Engineer: The target is the DUF4352 domain-containing protein from Raineyella antarctica.

Target sequence: MAAVLVGAAALGAALFTTQQPPDRSPLPSPTPTVTASPEVLVPFRALVDYVSSEGSGRFAATGHGRIGGTTVVDLELTARTGRQTYTLVAYDQRGGRHTAEPMDASTPSPASGTIVAGQTVRGRVGFNAPPGPLVVALVNDRGEDVAALHIP

Starting minibinder: MIELEEVFREDAGFSSSYIRFFKRFLRRSRPRKGSRIRFAATDDGRIVVFEFEYLDDDDDDELVFVVRSSIRNEDDEVLRSAEREARLRRR

In silico complex, binder last:
């Protein structure tokens, strides 16, 4: 459990000294060693509330992993007000830009589309990027980066 | 006004390699004047959030932002925050 979350330790002093009461997130993960499905991602949580020219909402990631040369991310995008056009793009450490490929049949697609207030899209996307951390950006139909998440 | 890398180092404690990574991202991400991008990273149950608001400046050599940073817990409570005006050379 800790190994991938410890990847955030490379951020150094991201923890500016304040610690919360015990983490009430799920109990320790089950033992991972038995014939694990290759589709099981490392749990983690990154989220941001965004405000854009189109509206407001939340962009979140809840899992990531590496499957066969593809970085895979479980994502959630919610529109609270207005609407939000989106195309998901990852930037790698060398500046390479990778457009998301949907890895499930969700409707709307997790990789690109349009949602309106009250809608949430959840899904799995892949980026054919080199191994290593990514910045996954929500890009609107005007080419603006609206929000981004660091994927360790 | 300070260098953007100083914001990353002082407010978030990012390593030099992460600072270089995020500077590259921001140089490529050119939102319209006055638009905002919000960026989150997670470290040991804490969420570091930056909001970069692109300012119009007349200097072709620099990007200028208002940078709003916050450190939040898993319940999205703000533990600490700051707002700075920062610059990034276009190189």
């Amino acid at each position: 459990m800790a190994a991938v979350l410890v990847g955030a330790a490379a951020l150094g002093a991201a923890l500016f000294t304040t610690q919360q009461p015990p983490d009430r997130s799920p109990l320790p993960s089950p033992t991972p060693t038995v014939t694990a499905s290759p589709e099981v991602l490392v749990p983690f949580r990154a989220l941001v509330d965004y405000v854009s020219s189109e509206g407001s909402g939340r962009f979140a990631a809840t899992g990531h992993g590496r499957i066969g040369g593809t970085t895979v991310v479980d994502l959630e995008l919610t529109a609270r007000t207005g609407r939000q056009t989106y195309t998901l793009v990852a930037y790698d450490q060398r500046g390479g830009r990778h457009t998301a490929e949907p890895m499930d049949a969700s409707t709307p697609s997790p990789a690109s589309g349009t949602i309106v207030a009250g809608q949430t899209v959840r899904g799995r996307v892949g980026f054919n990027a080199p191994p290593g951390p990514l910045v996954v950006a929500l890009v609107n139909d005007r080419g603006e980066d609206v929000a981004a998440l660091h994927i360790p | 006004m300070i260098e953007l890398e100083e914001v990353f180092r002082e407010d978030a404690g990012f390593s030099s390699s992460y600072i270089r990574f995020f500077k590259r991202f921001l140089r490529r991400s050119r939102p319209r004047k006055g638009s905002r991008i919000r960026f989150a990273a997670t470290d040991d149950g804490r969420i570091v959030v930056f909001e970069f608001e692109y300012l119009d400046d007349d200097d072709d050599d620099e990007l200028v932002f208002v940078v709003r940073s916050s450190i939040r817990n898993e319940d999205d409570e703000v533990l600490r925050s700051a707002e700075r005006e920062a610059r990034l050379r276009r190189r």

Analyst: All the structures and binding effects here are computed by a prediction model, not measured in a laboratory.

Engineer: The first step is F39K. In the starting design, our reference, Phe39 sits on the binder's first strand against the target's Val135, Ala148 and His150. What happens?

Analyst: The variant is a much poorer predicted binder, and the model cannot place it reliably on the target. Lysine probably puts a charge on a largely nonpolar patch while taking away the ring that covers it.

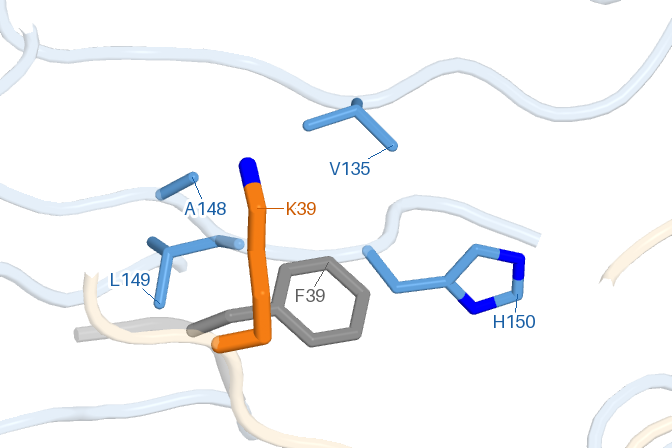
F39K, overlaid on the reference pose near the target's Val135, Ala148 and His150, with the old side chain gray, the new one orange and target residues blue. The close-ups each come from a single predicted structure, whose polar contacts are dashed; the text follows the consensus of the predictions, so the two can differ.

Engineer: What about R80K? Arg80, on the binder's fourth strand, has no consistent contact with the target.

Analyst: Predicted binding stays about level. The pose moves, but lysine finds no lasting partner either. Exchanging positive side chains away from the main contacts seems to matter little.

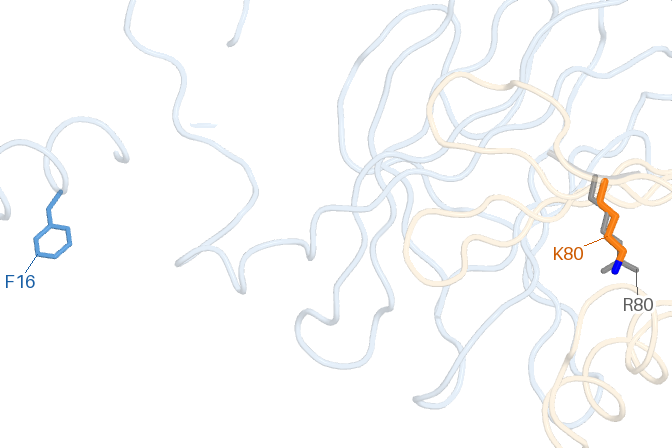
R80K, shown with the target's Phe16.

Engineer: F22Y adds a hydroxyl to a ring on the binder's second helix that rests on the target's Val135 and His150.

Analyst: The result is a comparable predicted binder. The pose shifts and Tyr22 holds no regular contact with the target, so those particular contacts appear dispensable, at least with an aromatic ring still in place.

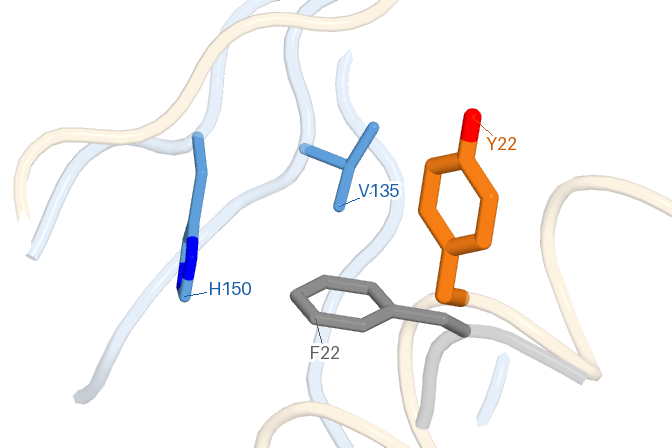
F22Y beside the target's Val135 and His150.

Engineer: R46E reverses a charge on the binder's second strand, where Arg46 makes no sustained contact with the target.

Analyst: It is neither a better nor a poorer predicted binder. Glu46 also stays unengaged, which may explain the tolerance, though the pose moves and the binder's Arg32 stops packing against the target's Glu144.

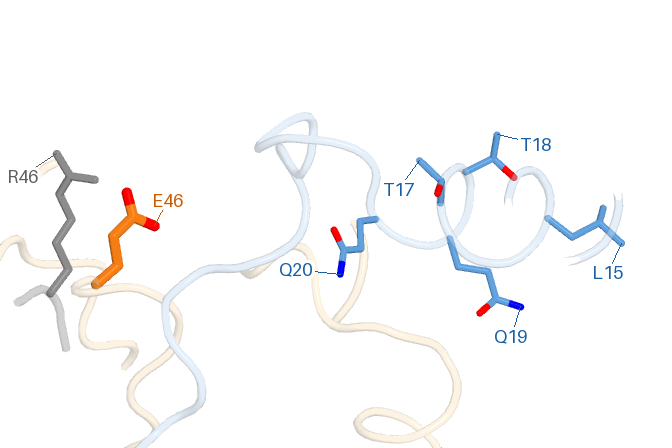
R46E with the target's Leu15, Thr17, Thr18, Gln19 and Gln20.

Engineer: And F25E? Phe25, on the binder's second helix, lies against the target's Tyr91, Val135 and Ala148.

Analyst: That gives a far poorer predicted binder, with no dependable pose. Glutamate likely makes a bad substitute because this hydrophobic surface offers little to compensate a carboxylate for losing its surrounding water.

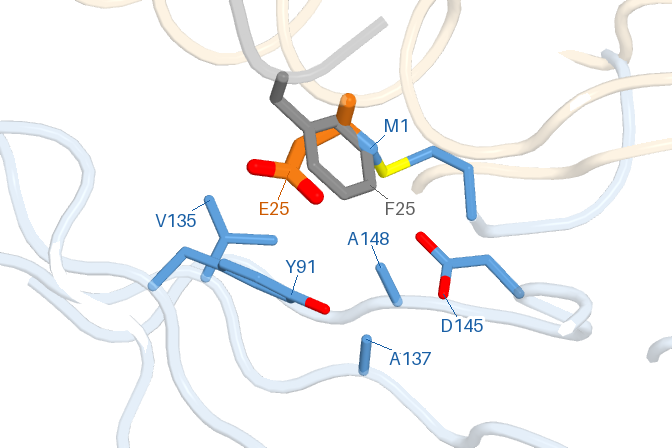
F25E among the target's Tyr91, Val135, Asp145 and Ala148.

Engineer: I37G removes the side chain of Ile37, which extends from the binder's first strand to pack against the target's Asp145.

Analyst: This design is a much poorer predicted binder, and its placement is uncertain. Branched isoleucine favors a strand, whereas glycine is flexible and offers no side chain to pack, so the strand may lose its support.

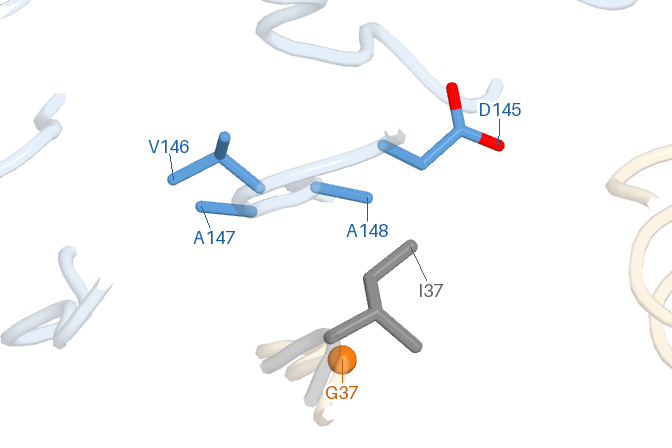
I37G alongside the target's Asp145, Val146, Ala147 and Ala148.

Engineer: How does A40D fare? The backbone of the binder's Ala40 hydrogen-bonds to the backbones of the target's Ala148 and His150.

Analyst: It is a poorer predicted binder, without a trustworthy pose. Aspartate could in principle make the same backbone bonds, but it is poorly suited to strands, and its charge may be awkward so close to the target.

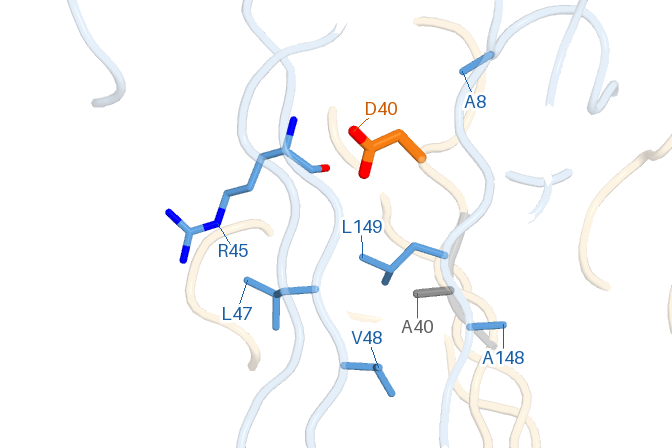
A40D, overlaid on the reference pose near the target's Leu47, Val48, Ala148 and Leu149.

Engineer: I37D puts aspartate where the binder's isoleucine meets the target's Asp145.

Analyst: A far poorer predicted binder results, and no convincing pose emerges. Repulsion from Asp145 could contribute, but uncharged glycine also does badly. The shared explanation is more likely the loss of a hydrophobic side chain that favors a strand.

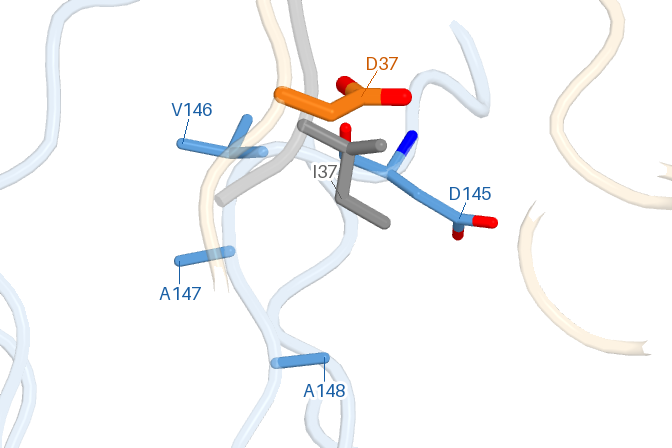
I37D next to the target's Asp145, Val146, Ala147 and Ala148.

Engineer: Next is I47L, on the binder's second strand. Ile47 has no persistent contact with the target.

Analyst: This is a much better predicted binder, and it becomes the reference. The binder's Leu47 now packs against the target's own Leu47, the pose shifts, and the binder's Phe21 gains contact with the target's Tyr91. Leucine branches farther from the backbone than isoleucine, which plausibly lets it reach the target and helps the whole binder settle.

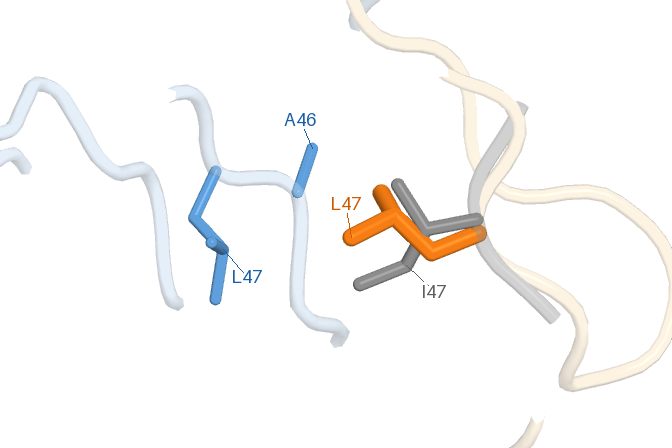
I47L with the target's Ala46 and Leu47.

Engineer: With Leu47 carried forward, what does F22Q do? The binder's Phe22 still touches the target's Val135 and His150.

Analyst: It makes a far poorer predicted binder. Gln22 hydrogen-bonds to the target's His150, but the pose moves and the binder's Ile37 comes off the target's Asp145. Since tyrosine is tolerated in the earlier reference without lasting target contact, the ring may matter mainly for holding the binder's helix in position.

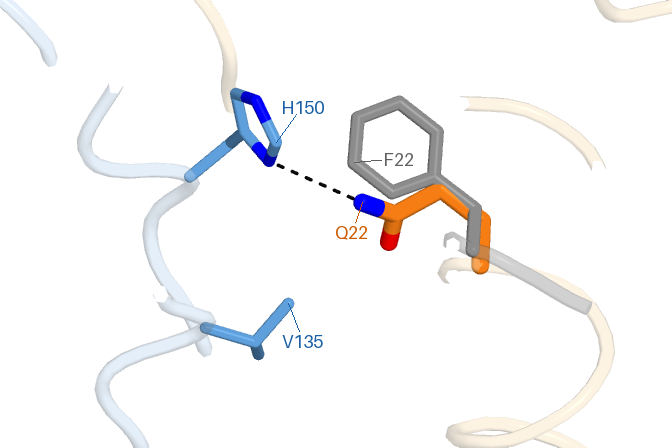
F22Q near the target's Val135 and His150.

Engineer: F39V puts a smaller hydrophobic residue where the binder's Phe39 covers the target's Val135, Ala148 and His150.

Analyst: The design is a poorer predicted binder. Of those target residues, valine reaches only Ala148, and the binder's Phe22 also loses Val135. The binder's Ile37 and Thr42 pick up the target's Ala147 and Phe44, respectively, without making up the difference. Taken with lysine, this suggests the position needs both bulk and nonpolar character.

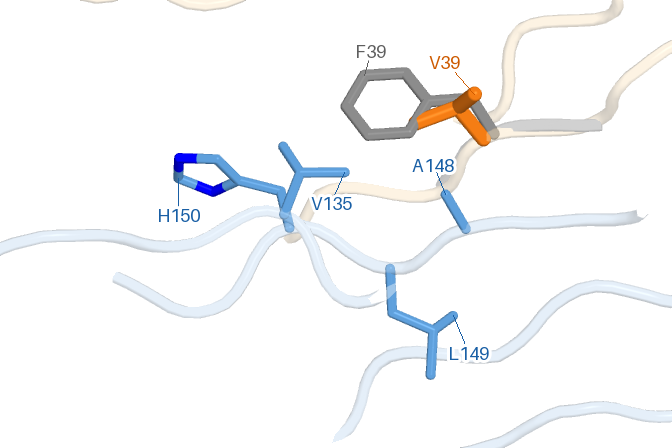
F39V facing the target's Val135, Ala148, Leu149 and His150.

Engineer: Then R36W. Arg36, on the binder's first strand, only grazes the target's Asp145 and Val146.

Analyst: With tryptophan it is a much poorer predicted binder. Trp36 just brushes Val146, and the binder's Phe21 loses the target's Tyr91. These contacts do not readily explain so large a drop, though losing a positive charge near an acidic target loop could play a part.

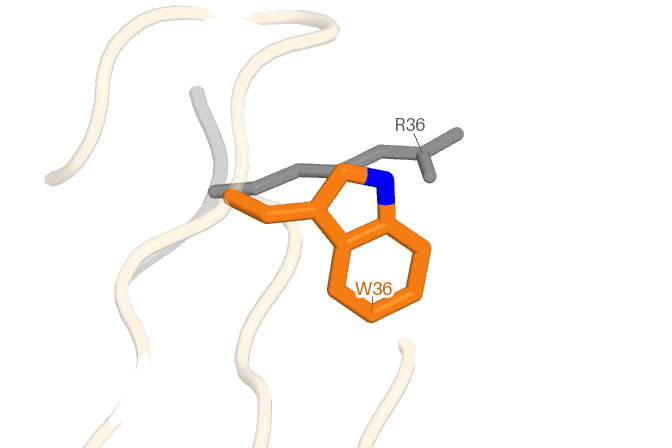
R36W, with no target residue near enough to be shown.

Engineer: S29Y enlarges a residue on the binder's second helix. Ser29 hydrogen-bonds to the target's Asp145.

Analyst: What comes out is a far poorer predicted binder. Tyrosine packs on Asp145 in place of the hydrogen bond. The binder's Ile37 gains the target's Ala147, but its Phe25 loses the target's Ala148. The ring is probably too large here and disturbs the neighboring packing.

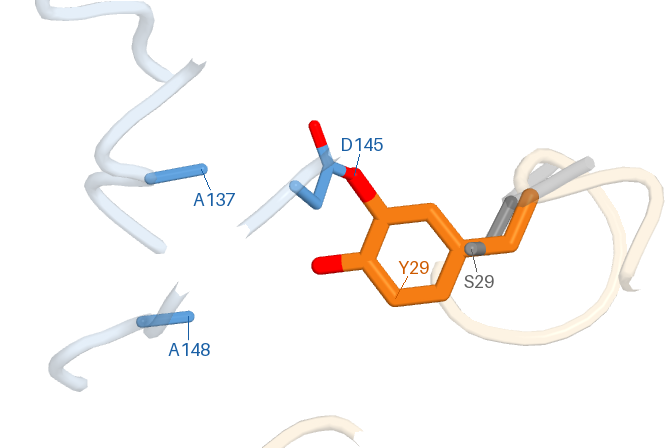
S29Y, with the reference binder overlaid on the new pose, near the target's Ala137, Asp145 and Ala148.

Engineer: What about R28P, in the same helix? Arg28 leans on the target's Tyr91 and Gly95 and hydrogen-bonds to the Gly95 backbone.

Analyst: It is a much poorer predicted binder. Proline keeps none of those contacts, and the binder's Phe21 loses the target's Tyr91. The binder's Arg24 trades packing on the target's Gly95 for a hydrogen bond to its Arg94 backbone. Proline lacks the amide hydrogen a helix uses, so distortion probably adds to the cost of losing arginine's reach.

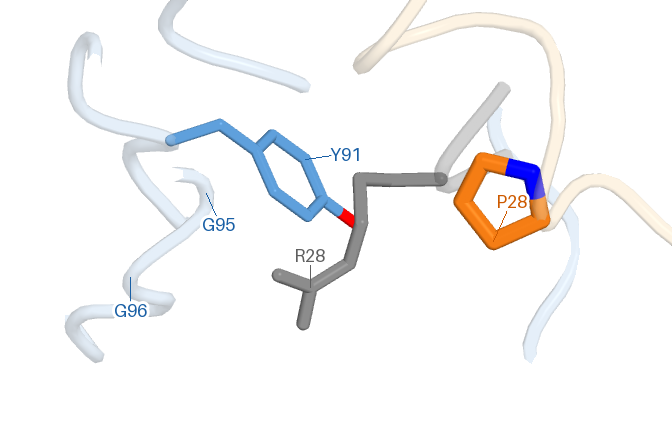
R28P opposite the target's Tyr91, Gly95 and Gly96.

Engineer: R38S shortens a side chain on the binder's first strand. Arg38 packs on the target's Val48, hydrogen-bonds to the Asp49 backbone, and pairs backbone to backbone with Val146 and Ala148.

Analyst: This one is a better predicted binder and takes over as the reference. Serine keeps all those interactions and adds packing against the target's Tyr50. The binder's Arg32 also no longer sits close to the target's like-charged Arg142. A compact polar residue may fit the paired strands more comfortably.

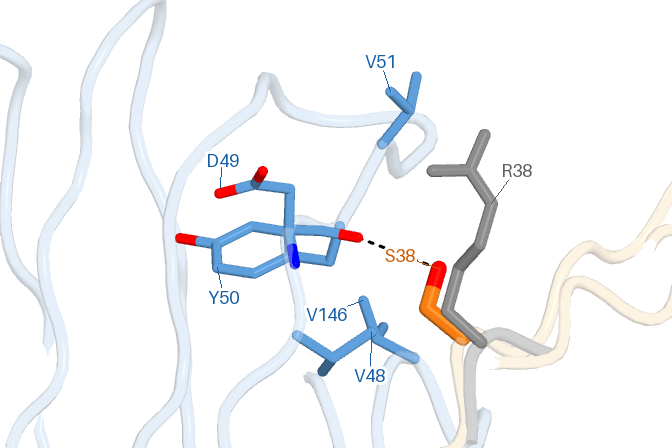
R38S with the target's Val48, Asp49, Tyr50, Val51 and Val146.

Engineer: On the design with Leu47 and Ser38, Y18E replaces a ring in the binder's second helix that packs on the target's His150.

Analyst: It is about as good a predicted binder as the reference. Glu18 scarcely reaches His150, and the binder's Phe22 loses the target's Val135. Position 18 probably lies at the rim, where a charge can remain in water.

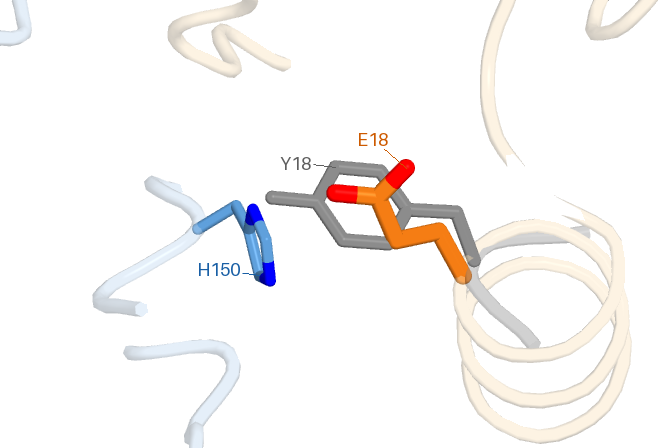
Y18E beside the target's His150.

Engineer: And D76S? In the reference, the binder's loop residue Asp76 forms a salt bridge with the target's Arg45.

Analyst: Predicted binding is essentially unchanged. Serine has no stable target contact, and the binder's Thr42 loses its hydrogen bond to the Arg45 backbone. The salt bridge seems to add little, as is common when water competes for both charges.

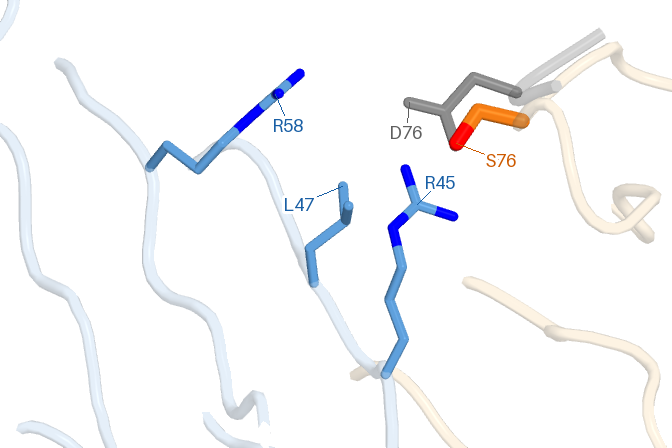
D76S near the target's Arg45, Leu47 and Arg58.

Engineer: F25Y adds a hydroxyl to the binder's ring that sits on the target's Tyr91, Val135 and Ala148.

Analyst: The variant is a similar predicted binder, so the reference stands. Tyrosine preserves that packing and hydrogen-bonds to the target's Asp145, while the binder's Ser29 loses its own bond to that residue. The binder's Arg32 also returns near the target's Arg142. One hydrogen bond apparently replaces another, and the ring, which glutamate lacks, looks like the important feature.

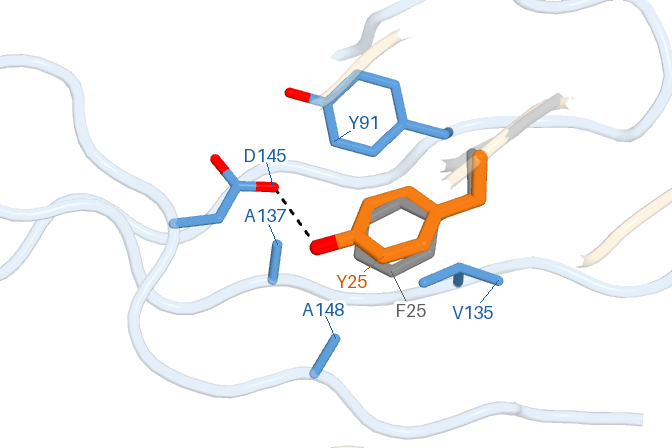
F25Y among the target's Tyr91, Val135, Asp145 and Ala148.

Engineer: Which design is best overall?

Analyst: The one carrying R38S/I47L. It is a much better predicted binder than the start, with a confidently modelled interface.

Final sequence: MIELEEVFREDAGFSSSYIRFFKRFLRRSRPRKGSRISFAATDDGRLVVFEFEYLDDDDDDELVFVVRSSIRNEDDEVLRSAEREARLRRR

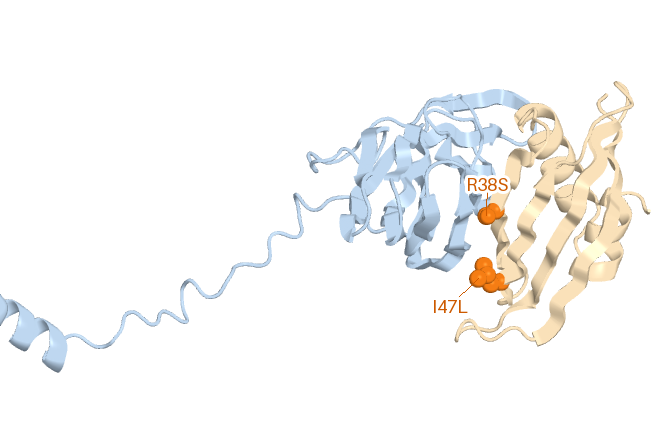
The whole final complex, with the target pale blue, the binder pale orange and the side chains changed by R38S/I47L as orange spheres.

Engineer: So what does this target want from a binder?

Analyst: The predictions favor a strand that pairs with the target's backbone at Val146, Ala148 and His150, beside a helix that helps cover its Tyr91, Val135 and Ala148.

On the binder's strand, that means a hydrophobic residue such as isoleucine at 37, compact serine at 38, bulky phenylalanine at 39 and alanine in preference to aspartate at 40. Arginine is favored over tryptophan at 36, for unclear reasons. On the next strand, leucine is favored at 47, where it touches the target's Ala46 in the final model.

On the helix, the predictions favor aromatic rings at 22 and 25, arginine at 28 reaching the target's Gly95 backbone, and a small hydrogen-bonding residue at 29 facing its Asp145. The binder's Phe21 packs broadly, though no change tests it directly. Binder positions 18, 46, 76 and 80 tolerate the changes tried.

The models argue against charges on the hydrophobic patch, glycine or aspartate in the pairing strand, proline in the helix and bulk at 29. An added hydrogen bond is not expected to repay the loss of a well-placed ring.